The target is a transferase from Actinomycetes.

Here is its sequence: MRNRPFVWGVRCFYKLIAQRLDRRIPGARVLRCWCAEKICAEVRGPVMIHSHVSLPPTLRMGRGAAIGQGTRILGLGRVFLGAYVNMGPECLFITGDHPVPKVGESFRDHAPVHADIVVEEDVFLGARVTVLPGVTIGRGAAVGAGSVVTKDVPSDMVVAGNPARVIRAREK

And here is the minibinder we start from: DPDYYPYYQDVKRYAERKGIPFDRDGIRAYLEDVARKQSKRSKFKDDPYSEDDIDAYADILEEFQ

Folding the sequences together gives this model.
């Protein structure tokens, strides 16, 4: 088990200081990577974490993965970002969402559904992509900017839209 | 951490429904329930939250108390 007071201290430091450092400040991205290594479940070698990125404790990142500026990870589900995953700014990973209850039932009276998100290696997400709970984005896929990914994306496909649909396979 | 406040409320309601204290054990029970419910469709199927995950979420959620 990790040293809880130390991990908590690093998490507080990340939230208050490190995530806010402008990318032009020397060492800011290295410092954010160091924080992620201490507070996230797994960071497999060098990663790139831009400013104002959520670092939940269950985040797992493969070598060379990058998380774009302002990206948020919400909910209690787990997120896996494979090796060399890259993304534009302001993406949103939603691991918890409320089912729509029957008419007459309040959203407040129903527990959220949490589910993991998996982004396999060599995936590219455009700016402001939203990924919903339980989605797997297959190896080598590309997701157009502004898309909302509601279902699994096959490997090596280009998808876009809300909800995202396959536009084409990547050229070989 | 304001990103977690809605989930703090959800866990609190869960503990109340189960008649258990809202503490580390209650947070563990909630997360085990989450893992069980998603196991049918998740890549992490049948893989429980680690003790480190539980500790981290407990620390995060307990800050709202």

Every structure and outcome that follows is a model's prediction, and none has been tested at the bench.

## Step 1: Y4Q and Y7Q

We begin with two swaps in the binder's first helix, Y4Q and Y7Q. Both tyrosines rest on the target's L76, and Y7 also touches H114 and hydrogen-bonds to the G75 backbone. This variant is predicted to bind far worse, so the starting design remains our incumbent, the best so far. No reliable bound arrangement emerges, perhaps because glutamine cannot cover these target loops as an aromatic ring does.

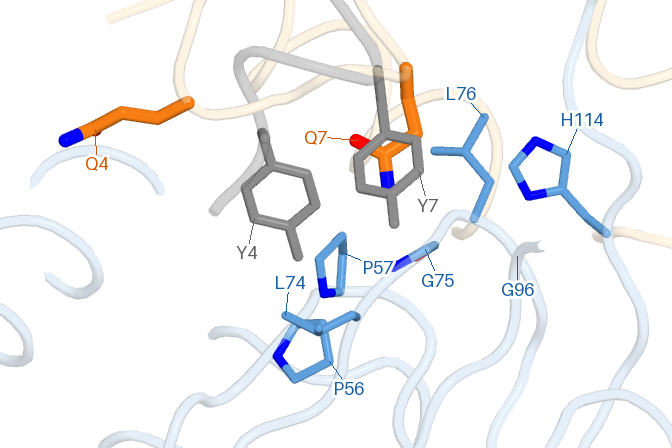
Y7Q and Y4Q, with old side chains gray and new ones orange, appear beside target residues G75, L76 and H114 in blue. These views use one predicted model apiece and draw its polar contacts as dashes; the discussion ignores those that don't recur across predictions.

## Step 2: R24M and E51L

R24M removes a second-helix positive charge near the target's R4, while E51L replaces a third-helix glutamate touching the target's M1. Adding these swaps should make binding weaker, so we keep neither. You might expect relief from separating like charges, but the variant cannot be placed confidently, and the contacts leave the loss unexplained.

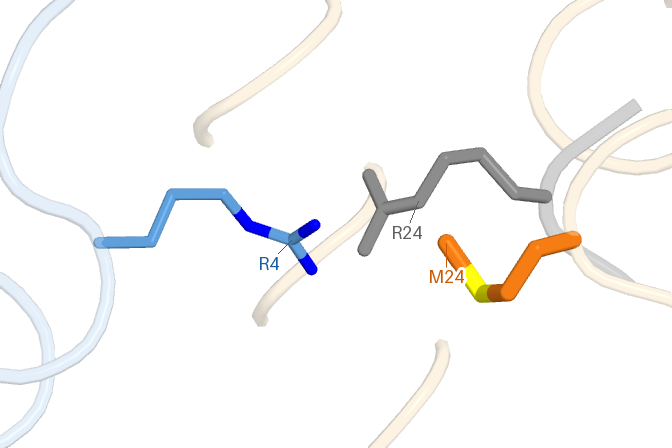
R24M is overlaid on the earlier design's pose, near target R4.

## Step 3: Y30I and F44I

Next come Y30I in the second helix and F44I in the following loop. Y30 meets the target's L76 and hydrogen-bonds to H114, while F44 lies against the target's R78, F80 and D116. Honestly, the prediction looks like a setback, and the incumbent stays. With no dependable structure, we cannot assign the loss to either ring.

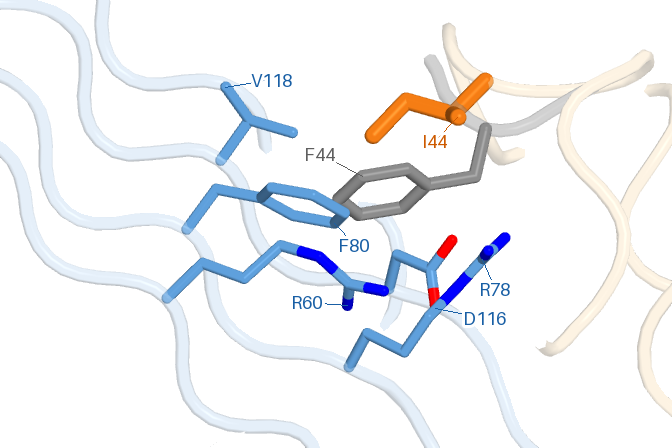
F44I is shown with target R78, F80, D116 and V118.

## Step 4: Y7A and I60Q

Y7A strips the ring that covers the target's G75, L76 and H114. I60Q replaces a third-helix isoleucine lying on the target's R11 and P57. The computed effect is unfavorable for binding, and we drop both. The new contacts are uncertain, but each swap removes nonpolar surface that probably helps seat the binder.

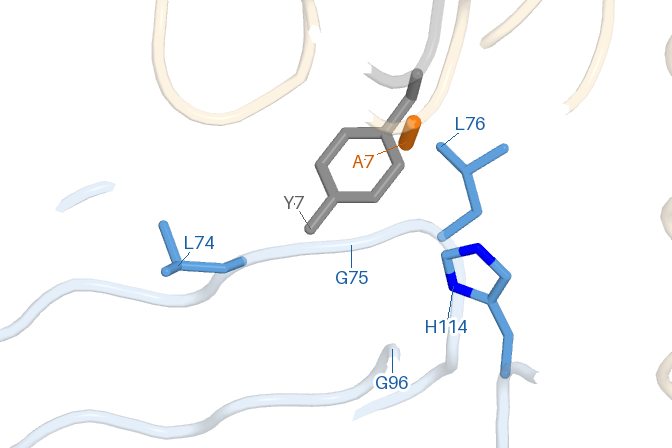
Y7A appears beside target G75, L76 and H114.

## Step 5: Y7E and D47L

Y7E puts a charge in that same tyrosine's place. D47L changes a loop residue whose backbone hydrogen-bonds to the target's R78. Once these swaps are made, the binder is expected to hold more loosely, so we move on without them. No clear docking emerges. A carboxylate plausibly sits poorly against the target's L76, though D47L may contribute.

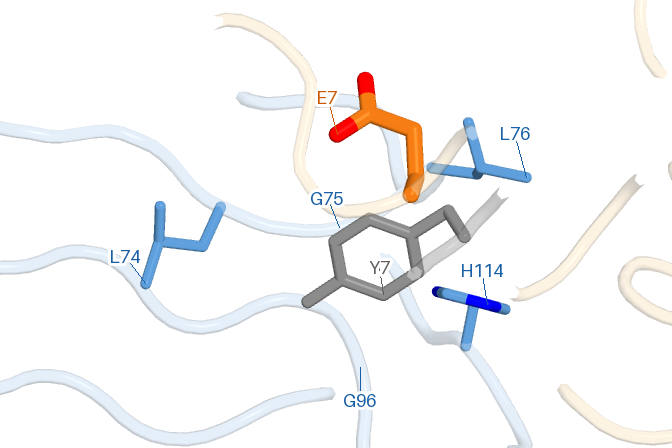
Y7E is drawn with target G75, L76 and H114.

## Step 6: A56I and D59W

Now A56I and D59W enlarge two third-helix residues. A56 touches the target's P57, while D59 forms a salt bridge with the target's R4 and leans on W8. The variant is predicted to bind worse, and is set aside. Its position is unresolved, so the missing salt bridge is only a candidate explanation.

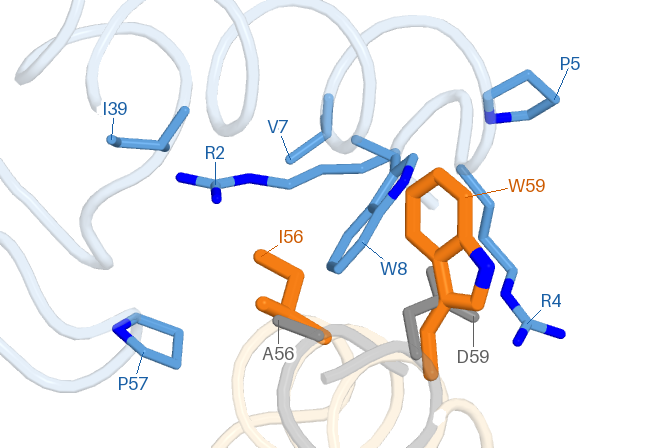
D59W and A56I appear with target R4, W8 and P57.

## Step 7: V34N and D55G

V34N changes a second-helix valine against the target's H114, and D55G removes a third-helix side chain against the target's R4. Adding them should leave binding about the same, so the incumbent holds. Binder N34 touches the target's V113 and H114 and hydrogen-bonds to the H114 backbone, while G55 makes no lasting contact. Binder D3 also trades the target's L74 for a salt bridge to K15. Gains and losses may cancel.

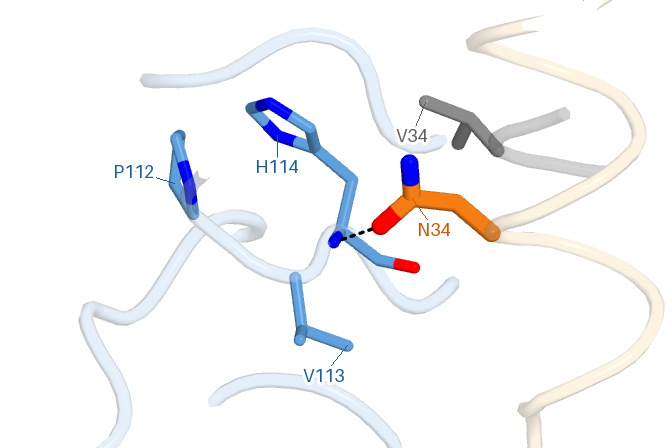
V34N is shown beside target P112, V113 and H114.

## Step 8: Y30Q

Here Y30Q alone replaces the tyrosine that meets the target's L76 and H114. Frankly, the modelled mutant looks like a move backward, and we keep the tyrosine. There is no trustworthy structure, but glutamine can still hydrogen-bond, which suggests that the ring's bulk or reach matters.

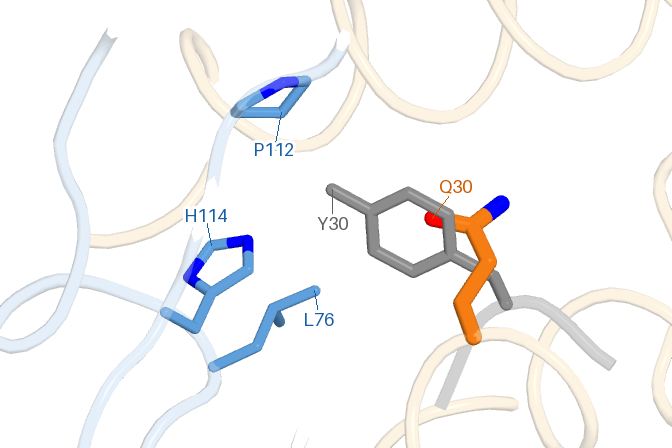
Y30Q appears with target L76, P112 and H114.

## Step 9: F44Y and D59F

F44Y adds a hydroxyl to the ring beside the target's R78, F80 and D116. D59F removes the acid beside the target's R4 and W8. The predicted effect on binding is unfavorable, and neither stays. The geometry is uncertain, but both aromatic replacements of D59 accompany losses, hinting that its charge is useful.

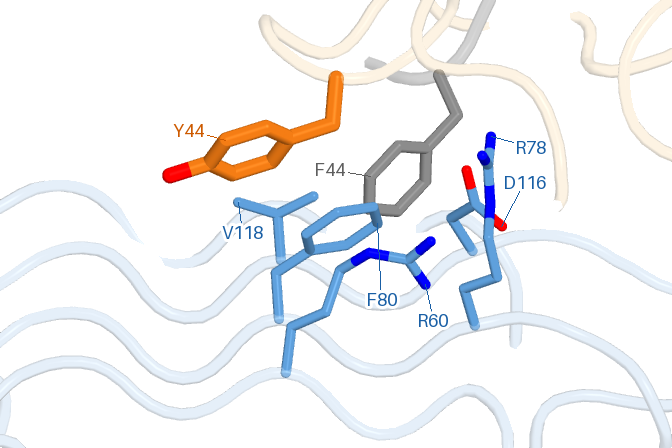
F44Y is drawn among target R78, F80, D116 and V118.

## Step 10: D1L and R24Q

D1L changes the binder's first residue, which only grazes the target's K15, and R24Q neutralizes the arginine near the target's R4. With both in place, the binder is predicted to bind more loosely, so the incumbent stands. No convincing complex forms in the model, and the old contacts offer little explanation.

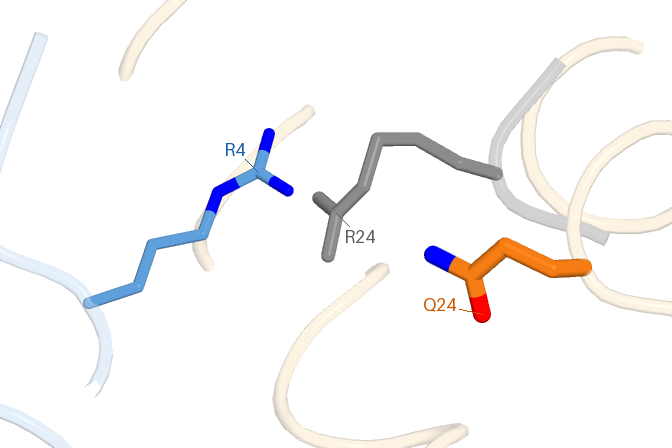
R24Q is shown near target R4.

## Step 11: R24L and Y30M

R24L puts leucine near the target's R4, while Y30M replaces the ring against the target's L76 and H114. This variant is predicted to bind far worse, and we discard it. It has no reliable placement. As in step 8, a flexible chain may be a poor substitute for Y30, though R24L could share the blame.

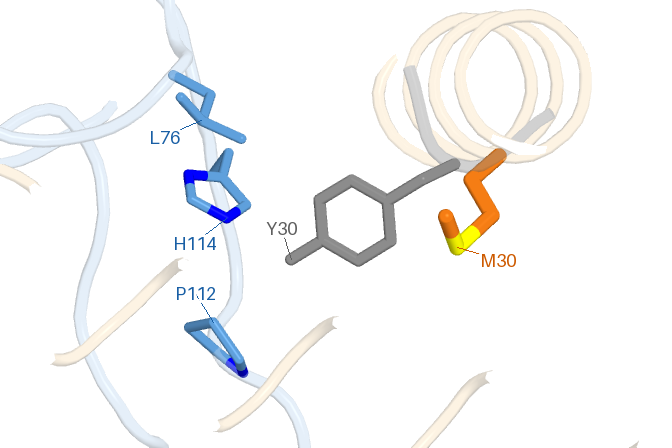
Y30M is overlaid on the earlier design's pose, with target L76, P112 and H114.

## Step 12: Q38V

Q38V shortens a second-helix glutamine that touches the target's A115 and hydrogen-bonds to D116. Adding it should make binding much tighter, by prediction, and it gives us a new incumbent. V38 rests on the target's H114. Nearby, binder R41 reaches target V113 and binder D47 forms a salt bridge with target R60. Binder F44 leaves the target's R78 and D116 for V118, which binder K43 releases. A compact nonpolar side chain seems to let this whole stretch settle better, outweighing the lost hydrogen bond.

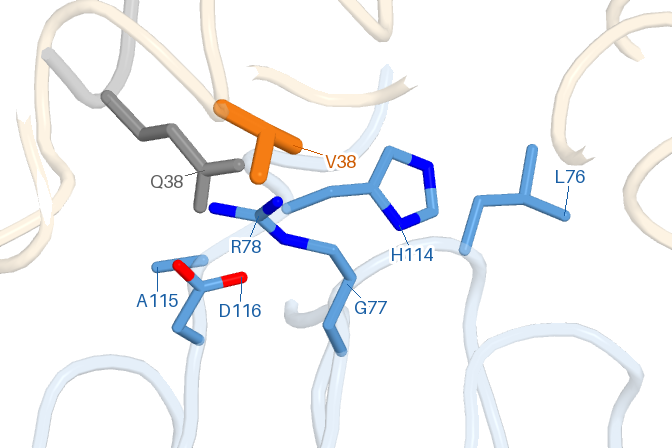
Q38V appears with target H114, A115 and D116.

## Step 13: S39Q and F44I

With V38 carried forward, we try S39Q and F44I. S39, in the second helix, has no stable contact, and F44 now sits on the target's F80 and V118. Honestly, this looks like a predicted improvement, and both swaps join the incumbent. I44 keeps those partners, Q39 brushes target R78, and binder D53 forms a salt bridge with target R60. Binder D47 gains target F80, though it also nears the like-charged E42. Isoleucine apparently suffices on this nonpolar patch, but we cannot divide the credit.

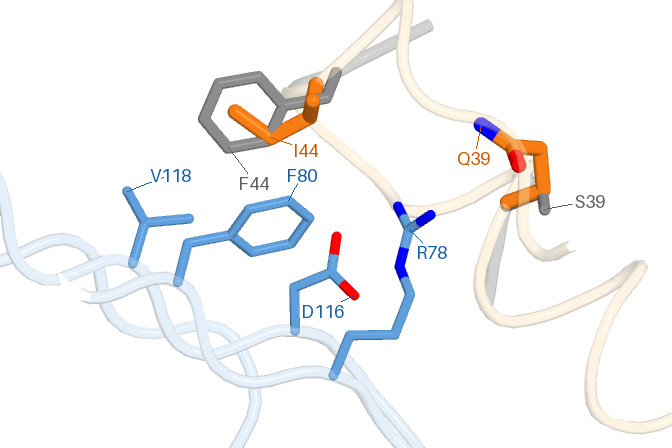
F44I and S39Q are drawn with target R78, F80 and V118.

## Step 14: Y49T

Y49T shrinks a loop tyrosine that lies on the target's T58 and R78 and hydrogen-bonds to the L76 backbone. The computed effect on binding is roughly neutral, so Y49 stays. Threonine only skims the surface, but binder Q39 gains a hydrogen bond to target R78, and the binder's D47 backbone gains one to target R60. These may offset the missing ring and the loss of the binder's D53 salt bridge.

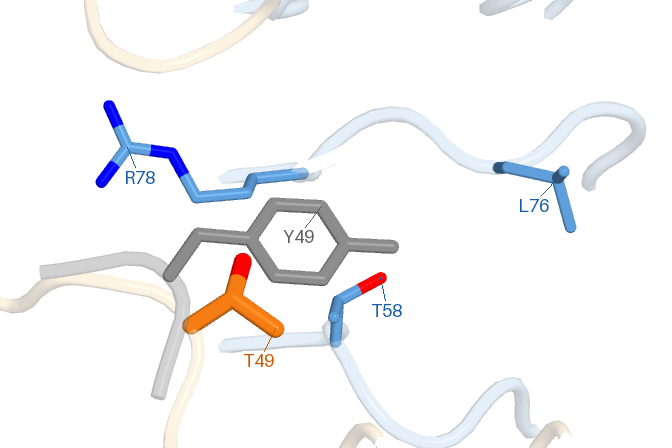
Y49T is shown with target T58, L76 and R78.

## Step 15: V38Y and D55M

V38Y enlarges the valine on the target's H114, and D55M replaces the aspartate on the target's R4. Once both are in, the binder is predicted to hold far more loosely, and we keep neither. Yet Y38 spreads across the target's G77, R78 and H114 through D116, hydrogen-bonding to R78 and D116, and M55 still touches target R4. Meanwhile binder Y4 loses target L76, and binder V34 and R41 lose their holds on target H114. The ring may displace its neighbors, although the charge lost at 55 could matter too.

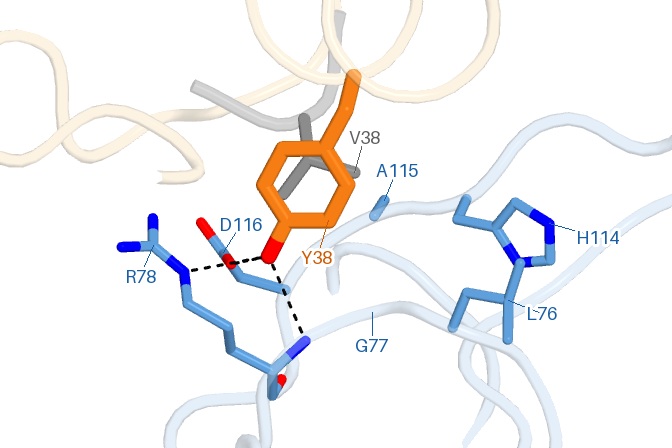
V38Y appears among target G77, R78, H114, A115 and D116.

## Step 16: V34I and P48Y

V34I extends the valine against the target's L76 and H114. P48Y replaces a loop proline that grazes the target's R60 and R78. The variant is predicted to bind worse, leaving the incumbent unchanged. Both positions keep their partners, while binder R41 loses target V113 and binder Q39 and D47 gain polar links to target R78. These contacts don't settle the cause, though proline may help shape the loop.

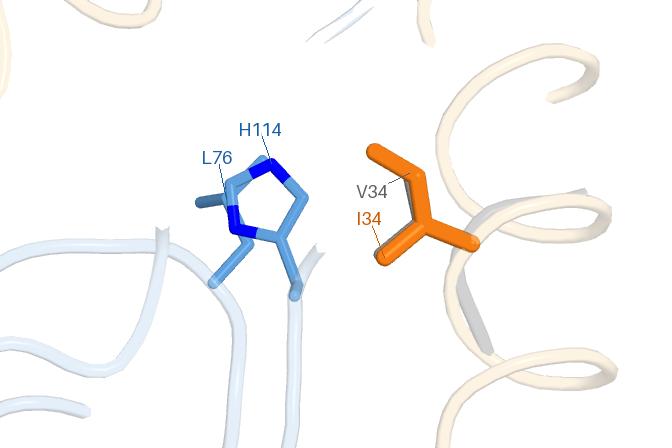
V34I is drawn beside target L76 and H114.

## Step 17: V11A and A56M

V11A trims a first-helix residue with no regular target contact, and A56M lengthens the alanine on the target's P57. Adding the pair is expected to tighten binding, and both enter the incumbent. M56 reaches the target's R2, R4 and V7 as well as P57. Salt bridges appear from binder D52 and D53 to target R2, and from binder D1 to target R11. Flexible methionine may fit where the branched isoleucine of step 6 does not, but neither is tested alone.

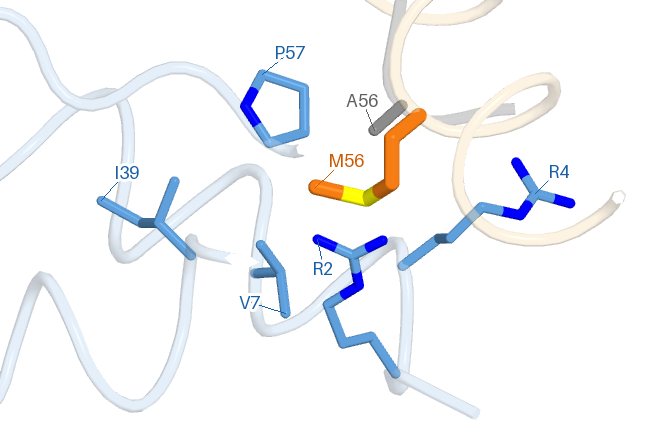
A56M appears with target R2, R4, V7 and P57.

## Step 18: V38Q

V38Q puts glutamine back in place of the valine on the target's H114. Frankly, the prediction looks like a setback, so valine stays. Q38 hydrogen-bonds to the target's L76 and R78 backbones and touches G77, H114 and A115, while binder D47 loses target F80. Those hydrogen bonds may not repay the cost of pulling an amide out of water.

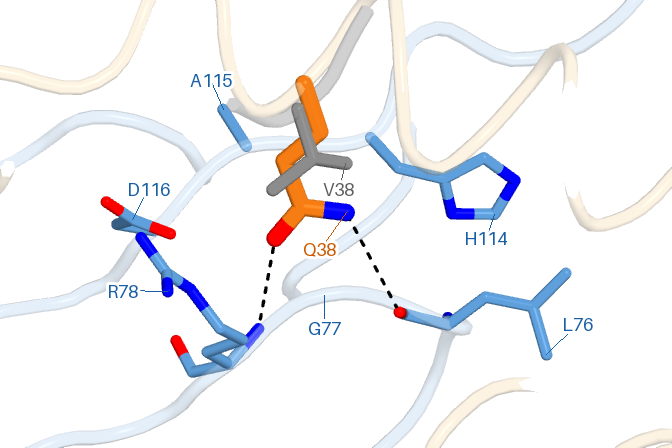
V38Q is shown with target L76, G77, R78, H114 and A115.

## What this target wants

The best design overall comes from step 17. It carries V11A, Q38V, S39Q, F44I and A56M, has a confidently modelled interface, and is predicted to bind far better than the start.

Here is its sequence: DPDYYPYYQDAKRYAERKGIPFDRDGIRAYLEDVARKVQKRSKIKDDPYSEDDIDMYADILEEFQ

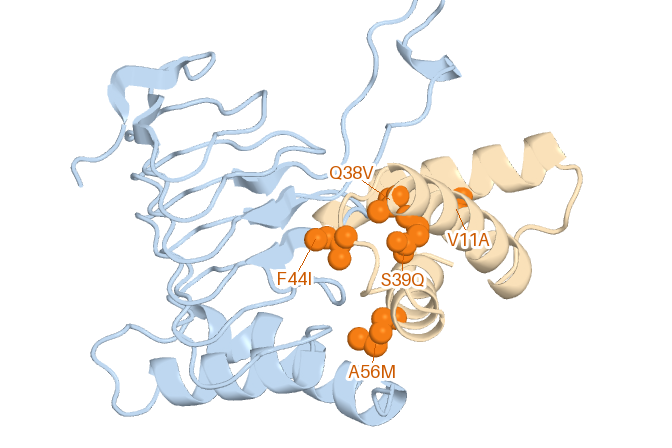
The whole final complex shows the target in pale blue and the binder in pale orange, with side chains that differ from the start as orange spheres.

So what should you take away? The predictions favor covering the target's L76 and H114 with tyrosines at binder positions 4, 7 and 30 and compact side chains at 34 and 38. The evidence is cleanest for Y30 and V38, which are each swapped alone. They also favor a nonpolar residue at 44 against the target's F80 and V118, and binder M56, Y57 and I60 around the target's P57. Acids at 47, 52, 53 and 59 complement the target's R2, R4 and R60 in the model, while position 49 tolerates a smaller residue.

The predictions argue against stripping the rings around the target's L76, or putting glutamine at 38. On the weaker evidence of paired swaps, they also disfavor tyrosine at 38, aromatics at 59 and replacing binder R24. Above all, they favor a side chain that leaves its neighbors well seated over one that simply makes more contacts.